Client: Bacterial acyl carrier protein presents a site where exposed hydrophobic side chains lie among aspartates and glutamates. How does a binder cover the greasy parts while accommodating the negative charges beside them?

The target sequence is: MGKVRKIISEKLGVEEEKVVEEAKLIDDLGADSLDLVDLIMDLENEFGVKVDDSDIEKISTVGEVVDYITRKL

The starting minibinder, 77 residues long, is: PGLLDVLKQIATVLKRFRALARAGEPHSREGRRIYREGQRLIRQAEHILRNDPNEGPKMRRLIVDAIVMLKRLFAAN

Predicted structure:
């Protein structure tokens, strides 16, 4: 959990206190499309998981990212 | 390979070519190789977008944005 929030904070250049469960990666944290792809790759490498194409549509908030990674572990 | 795998490859080419352009070497042997790989990836992504309707709207947006960013980067160098 904390690792995911830290990775998001570092990748997007935002303070960890803004990386709350309900924060939307694009709308609230300012991620562009390249940021999102880079984030996906970083999370895959860090946690040893593979993100499926179809699951991209289900991930919008920090909480959804955390839940997704947790389910794949 | 799915569209996410193509998207990841485009992102990698983008970052590598940006690094070469910043180093003043976009037309080096490596820069030209990355340029050709980027053009191949653009064609691959555009083909999939035309012919595979099962991708969702967020994935489609991501790949379209990546294509635009890469085309802009190449045009600027």
């Amino acid at each position: 959990m904390g690792k995911v929030r830290k990775i998001i904070s570092e990748k997007l250049g935002v303070e960890e206190e803004k990386v709350v469960e309900e924060a939307k990666l694009i709308d609230d944290l300012g991620a562009d499309s390249l940021d999102l792809v880079d984030l996906i790759m970083d999370l895959e490498n860090e946690f040893g998981v593979k993100v499926d194409d179809s699951d991209i549509e289900k991930i919008s908030t920090v909480g959804e990212v955390v839940d997704y990674i947790t389910r794949k572990l | 390979p799915g569209l996410l795998d193509v998207l990841k490859q485009i992102a990698t080419v983008l970052k590598r070519f940006r690094a070469l352009a910043r180093a003043g070497e976009p037309h080096s042997r490596e820069g030209r190789r990355i340029y050709r790989e980027g053009q191949r990836l653009i064609r691959q992504a555009e083909h999939i977008l035309r012919n595979d309707p099962n991708e969702g709207p967020k994935m489609r947006r991501l790949i379209v944005d990546a294509i635009v960013m890469l085309k802009r980067l190449f045009a600027a160098n």

Consultant: It meets the site mainly with its first and third helices. Every structure and binding outcome here is a computational prediction, and none comes from an assay. We compare each variant of the binder with the parent sequence, meaning the best design up to that point.

Client: In helix 3, binder P57 rests against target E57, while M59 touches target D53 and I56 and has a backbone hydrogen bond to E57. Describe the change in predicted affinity from P57R with M59R.

Consultant: Predicted affinity falls, so the parent sequence stays. R59 forms a salt bridge with target E57 but leaves D53, and R57 trades packing for a backbone hydrogen bond. Binder A11 also loses target V37. The added charge may not repay the lost packing, though neither replacement can be blamed alone.

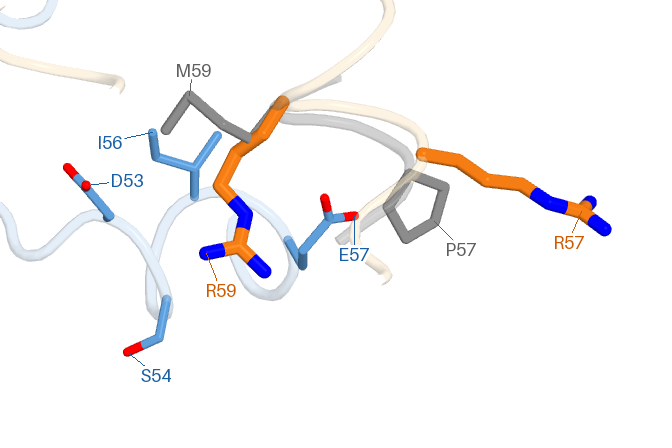
P57R and M59R, with old side chains in gray, new ones in orange, and target D53, S54, I56 and E57 in blue. Here and below, any dashes link polar atoms that lie close in one sampled model; the text follows the consensus of the predictions, so the two can differ.

Client: Binder D65, in helix 3, touches target S33 and hydrogen bonds to it. Is D65E a gain or a loss for binding, in your view?

Consultant: Seemingly a loss, as modelled. Glutamate keeps both interactions with target S33, while contacts shift elsewhere, including binder M59 parting from target D53. The longer side chain may nudge the helix, but the contacts offer no clear explanation.

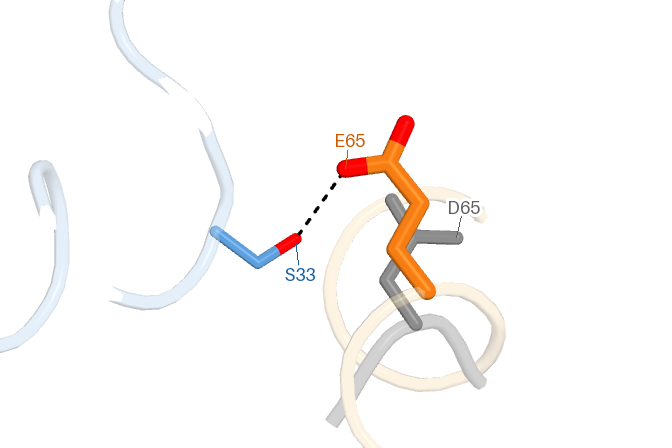
D65E beside target S33.

Client: In helix 1, binder D5 forms a salt bridge with target K50. Binder K8 forms one with target E44, lies against M41 and sits near the like charge of K50. Is D5L with K8T harmful or helpful to the complex?

Consultant: Very harmful, the predictions say. The variant has no reliable placement on the target, so there are no new contacts to describe. Removing both salt bridges is a plausible cause, but this pair cannot separate their contributions.

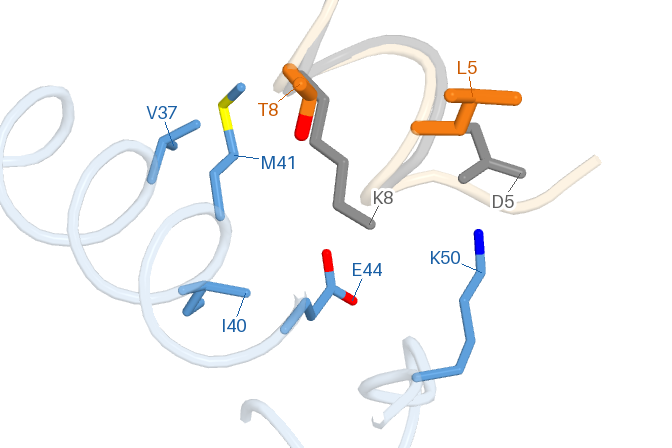
D5L and K8T with target V37, I40, M41, E44 and K50.

Client: What happens to predicted affinity with K8N alone, replacing the lysine that reaches target E44 and M41?

Consultant: Predicted affinity falls steeply, again without a dependable bound arrangement. Changing this lysine is enough even with binder D5 intact. Asparagine is short and neutral, so it probably supplies neither the charge for target E44 nor the hydrocarbon stem for M41.

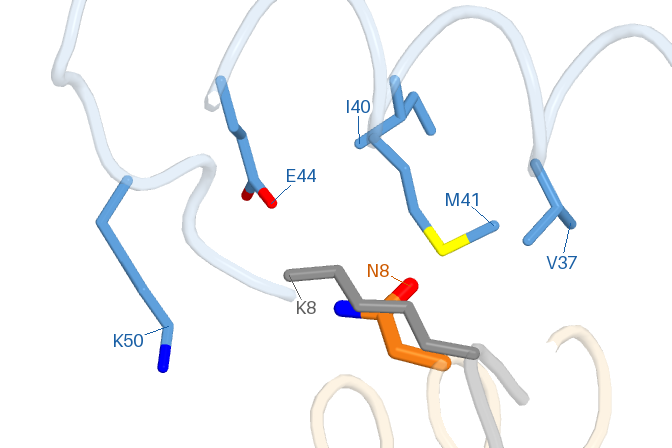
K8N laid onto the parent sequence's pose, with target V37, I40, M41, E44 and K50.

Client: Binder L4, in helix 1, nestles against target V51, D53 and I56, with a backbone hydrogen bond to D53. Is L4F a gain or a loss when K8M also replaces that lysine?

Consultant: Seemingly a large loss in predicted binding, with no trustworthy pose. Methionine is long but uncharged, which fits the idea that binder position 8 needs its positive charge. The bulkier phenylalanine could also contribute.

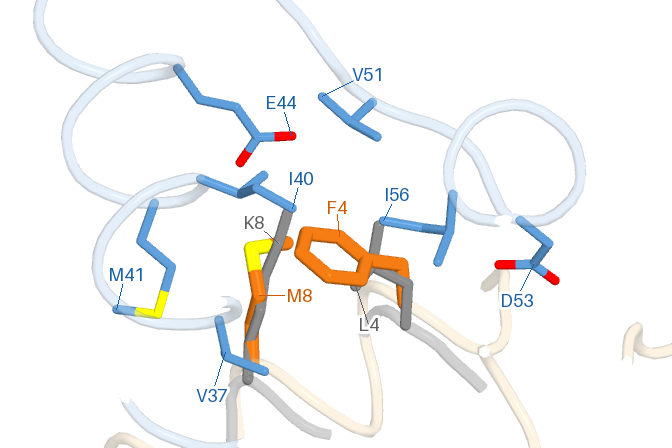
L4F and K8M among target V37, I40, M41, E44, V51, D53 and I56.

Client: In helix 3, binder K58 touches target I56, has a backbone hydrogen bond to E57 and bonds to the backbone of I59. Binder A66 has no consistent partner. Is K58M with A66L harmful or helpful?

Consultant: Very helpful in the predictions, and this variant becomes the parent sequence. M58 gives up the bond to target I59 but lies against I26, I56 and E57, keeping the backbone bond. L66 reaches target S33, L34 and V37. Binder L14 also gains target L34, and binder L62 gains target V37. Covering more hydrophobic surface probably explains the improvement, although the share of each replacement is unknown.

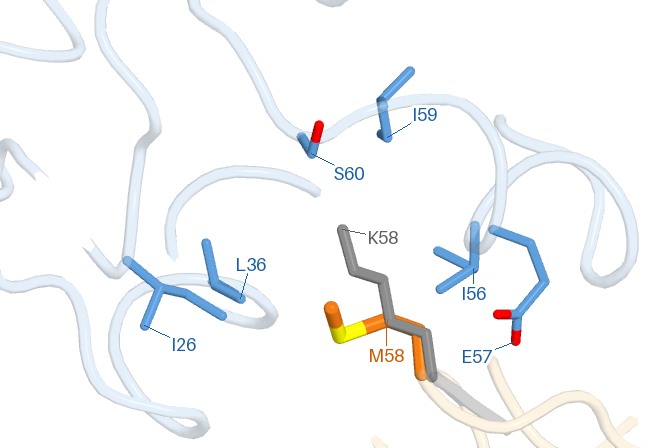
K58M with target I26, L36, I56, E57, I59 and S60.

Client: Binder K15, in helix 1, touches target D38 and forms a salt bridge with it, and now also sits near target K11. Describe the change in predicted affinity from K15I.

Consultant: Predicted affinity holds steady, and the lysine stays. Isoleucine still touches target D38, with neither the salt bridge nor the repulsion from target K11. Those effects may offset each other, or both may simply be small.

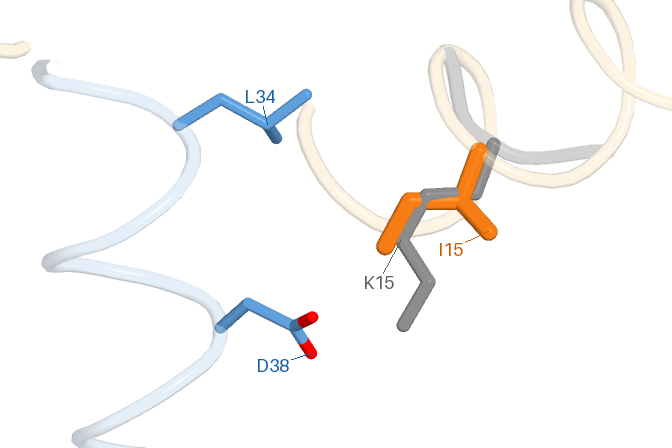
K15I beside target L34 and D38.

Client: Binder E55 lies in a loop and has no lasting target contact in this parent sequence. Is E55I a gain or a loss?

Consultant: Seemingly neither; predicted binding is a wash, and the replacement is not kept. Isoleucine finds no partner either, which probably explains why removing a negative charge brings little benefit even against an acidic target.

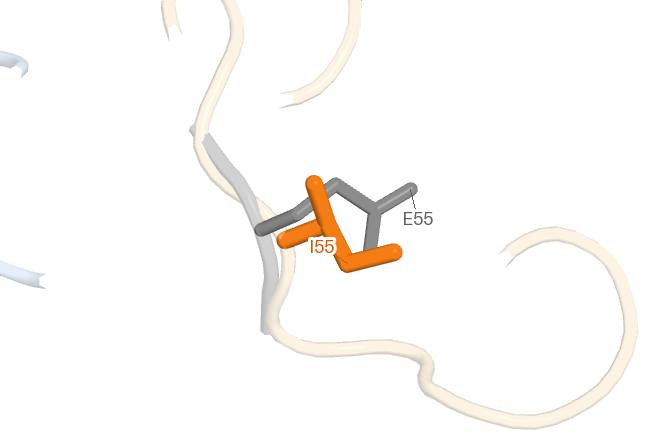
E55I, with no target residue close enough to draw.

Client: Binder E25 is a loop residue without a regular target contact, while M59 meets target D53, I56 and E57. Is E25K with M59A harmful or helpful?

Consultant: Neither; it is computed to be roughly neutral, so the parent sequence stands. K25 stays unengaged. A59 loses target D53 but retains I56 and the backbone bond to E57, and binder L4 picks up target I40. The full length of methionine appears dispensable here.

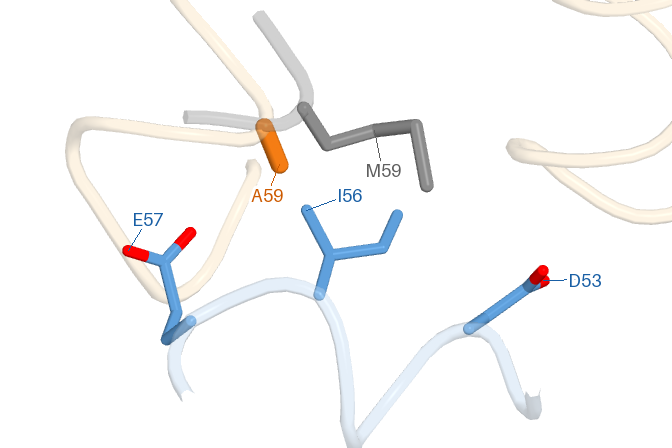
M59A with target D53, I56 and E57.

Client: Binder G56, in a loop, only grazes target E57. How does predicted affinity respond to G56N together with M59F, at that same methionine?

Consultant: Predicted affinity falls. N56 just brushes target I56 and E57, while F59 touches target D53 and I56 without the backbone bond to E57. Binder P57 loses its packing against target E57, M58 loses its backbone bond there, and L62 loses target L36. Either the aromatic ring or the loss of a flexible glycine may unsettle the start of helix 3.

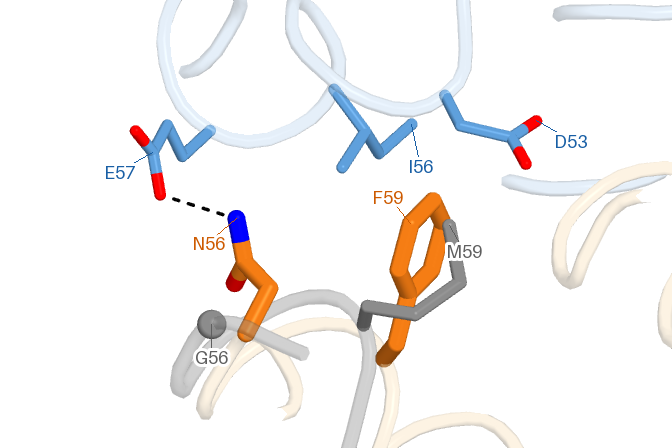
G56N and M59F beside target D53, I56 and E57.

Client: Binder G2 makes glancing contact with target D53, and E25 has no steady partner. Do the loop replacements G2S and E25R amount to a gain or a loss?

Consultant: Seemingly a wash for predicted binding, and neither is carried forward. Serine hydrogen bonds to target D53, while arginine finds no lasting contact. Such a bond may do little more than replace one to water.

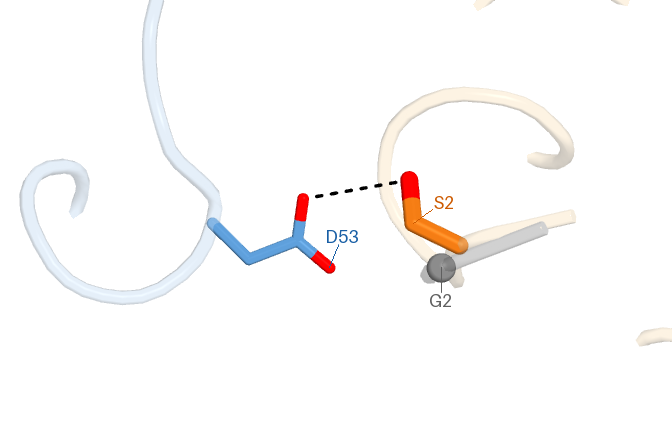
G2S next to target D53.

Client: In helix 3, binder L62 lies against target S33, L36 and V37, and binder L66 against target S33, L34 and V37. Is L62Q with L66Y harmful or helpful?

Consultant: Severely harmful, by prediction, and no credible bound pose emerges. Glutamine brings a polar amide to a largely hydrophobic patch, and tyrosine may be too large for the space leucine fills. Either or both could be responsible.

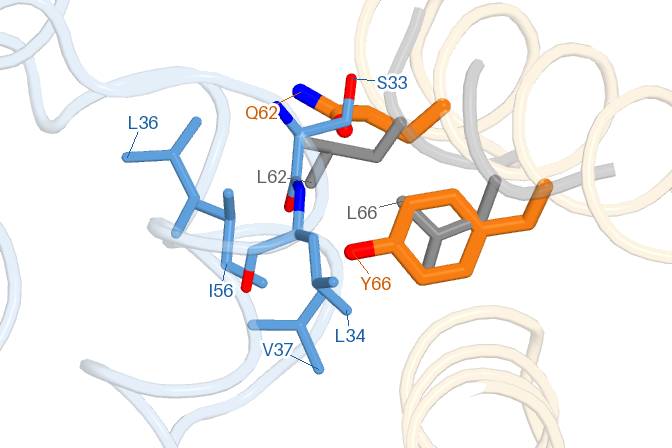
L62Q and L66Y with target S33, L34, L36, V37 and I56.

Client: In the parent sequence, binder L4 touches target V51 and I56. Describe the change in predicted affinity from L4W.

Consultant: Predicted affinity falls. Yet tryptophan keeps those neighbours, reaches target V37, I40 and E44, and hydrogen bonds to E44 and the backbone of V51, with a backbone bond to D53 as well. These contacts do not explain the decline. Fitting so large a ring may carry a cost, and touching more of a target is no guarantee of a better fit.

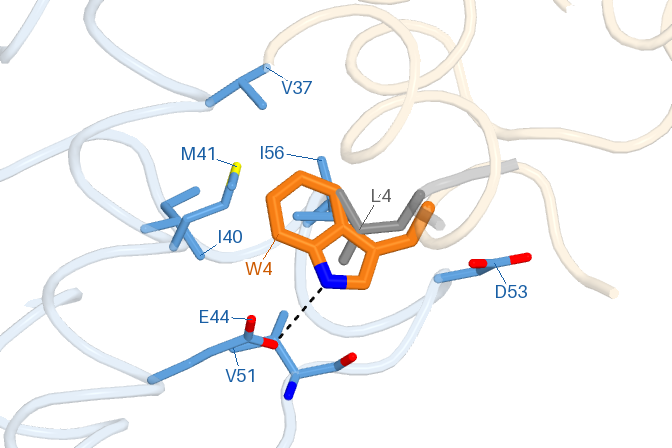
L4W among target V37, I40, M41, E44, V51, D53 and I56.

Client: The binder's own I34, in helix 2, makes no sustained contact with the target. Is I34L a gain or a loss?

Consultant: Seemingly neither, as computed, so isoleucine remains. Leucine also stays out of the interface, and exchanging such similar side chains probably leaves the binder's fold much as it is.

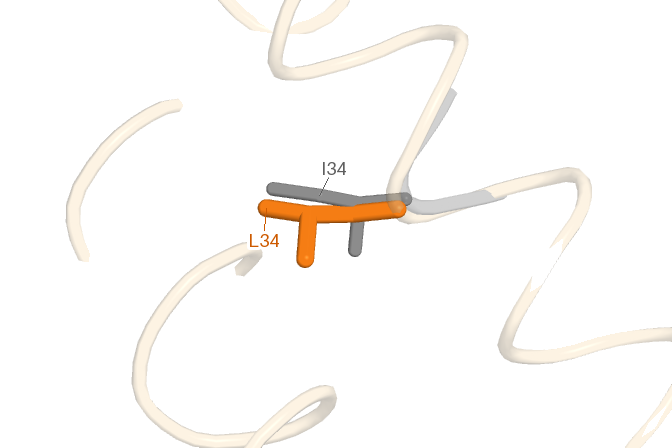
Binder I34L, with no target residue near enough to show.

Client: Binder I63, in helix 3, likewise has no steady target partner. Is I63A harmful or helpful to the complex?

Consultant: Helpful, according to the predictions, and this variant becomes the parent sequence. Alanine does not engage the target either, and binder L7 loses its contact with target V37, so the contacts do not account for the gain. A smaller side chain might let the binder's helices settle differently, but that is conjecture.

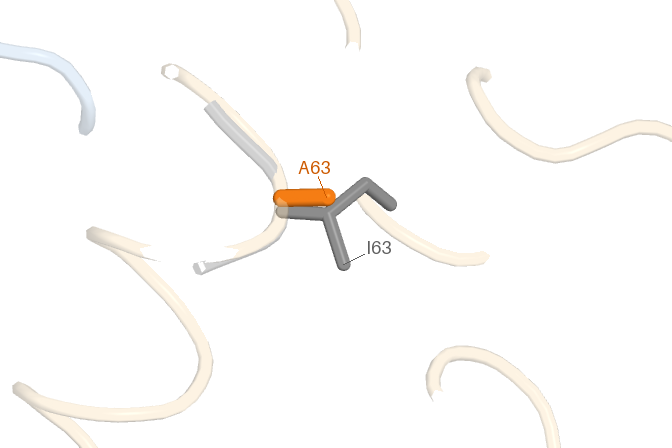
I63A, with no target residue within drawing range.

Client: Binder G2 still only skims target D53. What change in predicted affinity results from G2T?

Consultant: Predicted affinity holds steady, and glycine stays. Threonine touches target D53 and hydrogen bonds to it, while binder R61 loses contact with target I26. As with serine, a bond at this end of the chain seems to bring little net benefit.

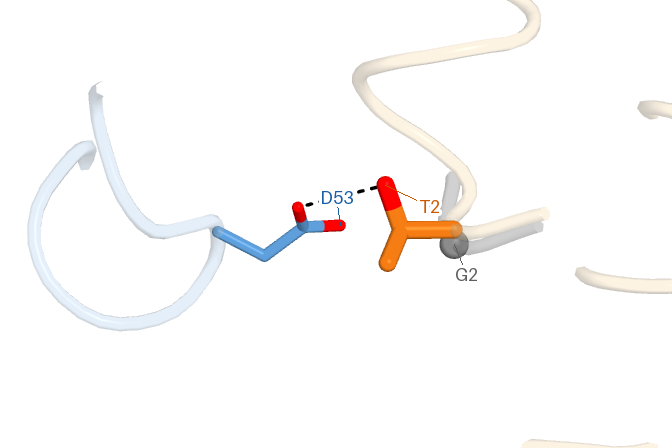
G2T next to target D53.

Client: Suppose G2T, at that glycine near target D53, is combined with K15I, at the lysine that touches and pairs with target D38. Is that a gain or a loss?

Consultant: Seemingly neither; predicted binding is about the same, and the parent sequence is unchanged. T2 again touches and bonds to target D53, while I15 scarcely reaches target D38. Together with K15I alone, this suggests that the salt bridge there contributes little.

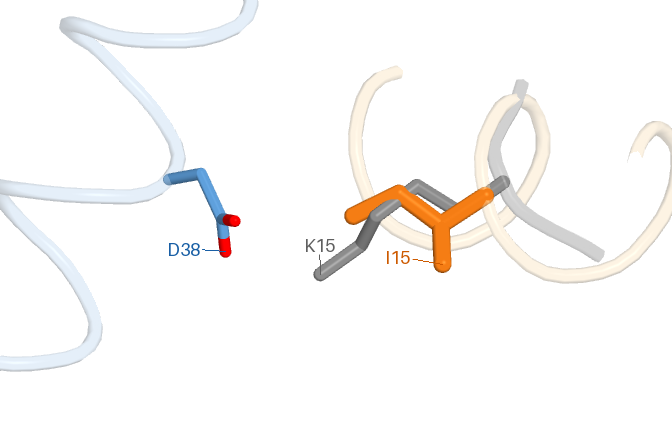
K15I beside target D38.

Client: Which design comes out best overall?

Consultant: The one carrying K58M, I63A and A66L, which is predicted to bind far better than the start and has a confidently modelled interface.

Its sequence is: PGLLDVLKQIATVLKRFRALARAGEPHSREGRRIYREGQRLIRQAEHILRNDPNEGPMMRRLAVDLIVMLKRLFAAN

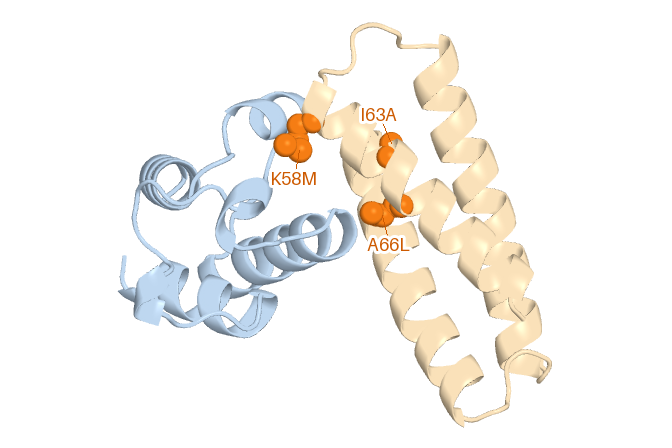
The whole final complex, with the target in pale blue, the binder in pale orange and the side chains that differ from the start as orange spheres.

Client: What does this target want from a binder?

Consultant: The predictions favor medium-sized hydrophobic side chains along helix 3. Binder M58 covers target I26 and I56, while binder L62 and L66 cover target S33, L34, L36 and V37, although the evidence for these positions comes from paired replacements. They also favor aspartate over glutamate at binder position 65, facing target S33, and alanine over isoleucine at position 63, outside the interface.

On helix 1, they favor leucine at position 4, against target V51 and I56, and lysine at position 8, whose stem lies along target V37 and M41 while its charge meets E44. Binder positions 2, 15, 25, 34 and 55 tolerate the replacements discussed without predicted benefit.

They argue against removing binder K8, putting large rings at position 4, or combining a polar residue at 62 with an aromatic one at 66. Binder position 59 accepts alanine, whereas the paired variants with arginine or phenylalanine there fare worse. Overall, the predictions favor snug, nonaromatic cover for the target's hydrophobic patches, with a positive charge placed opposite its E44.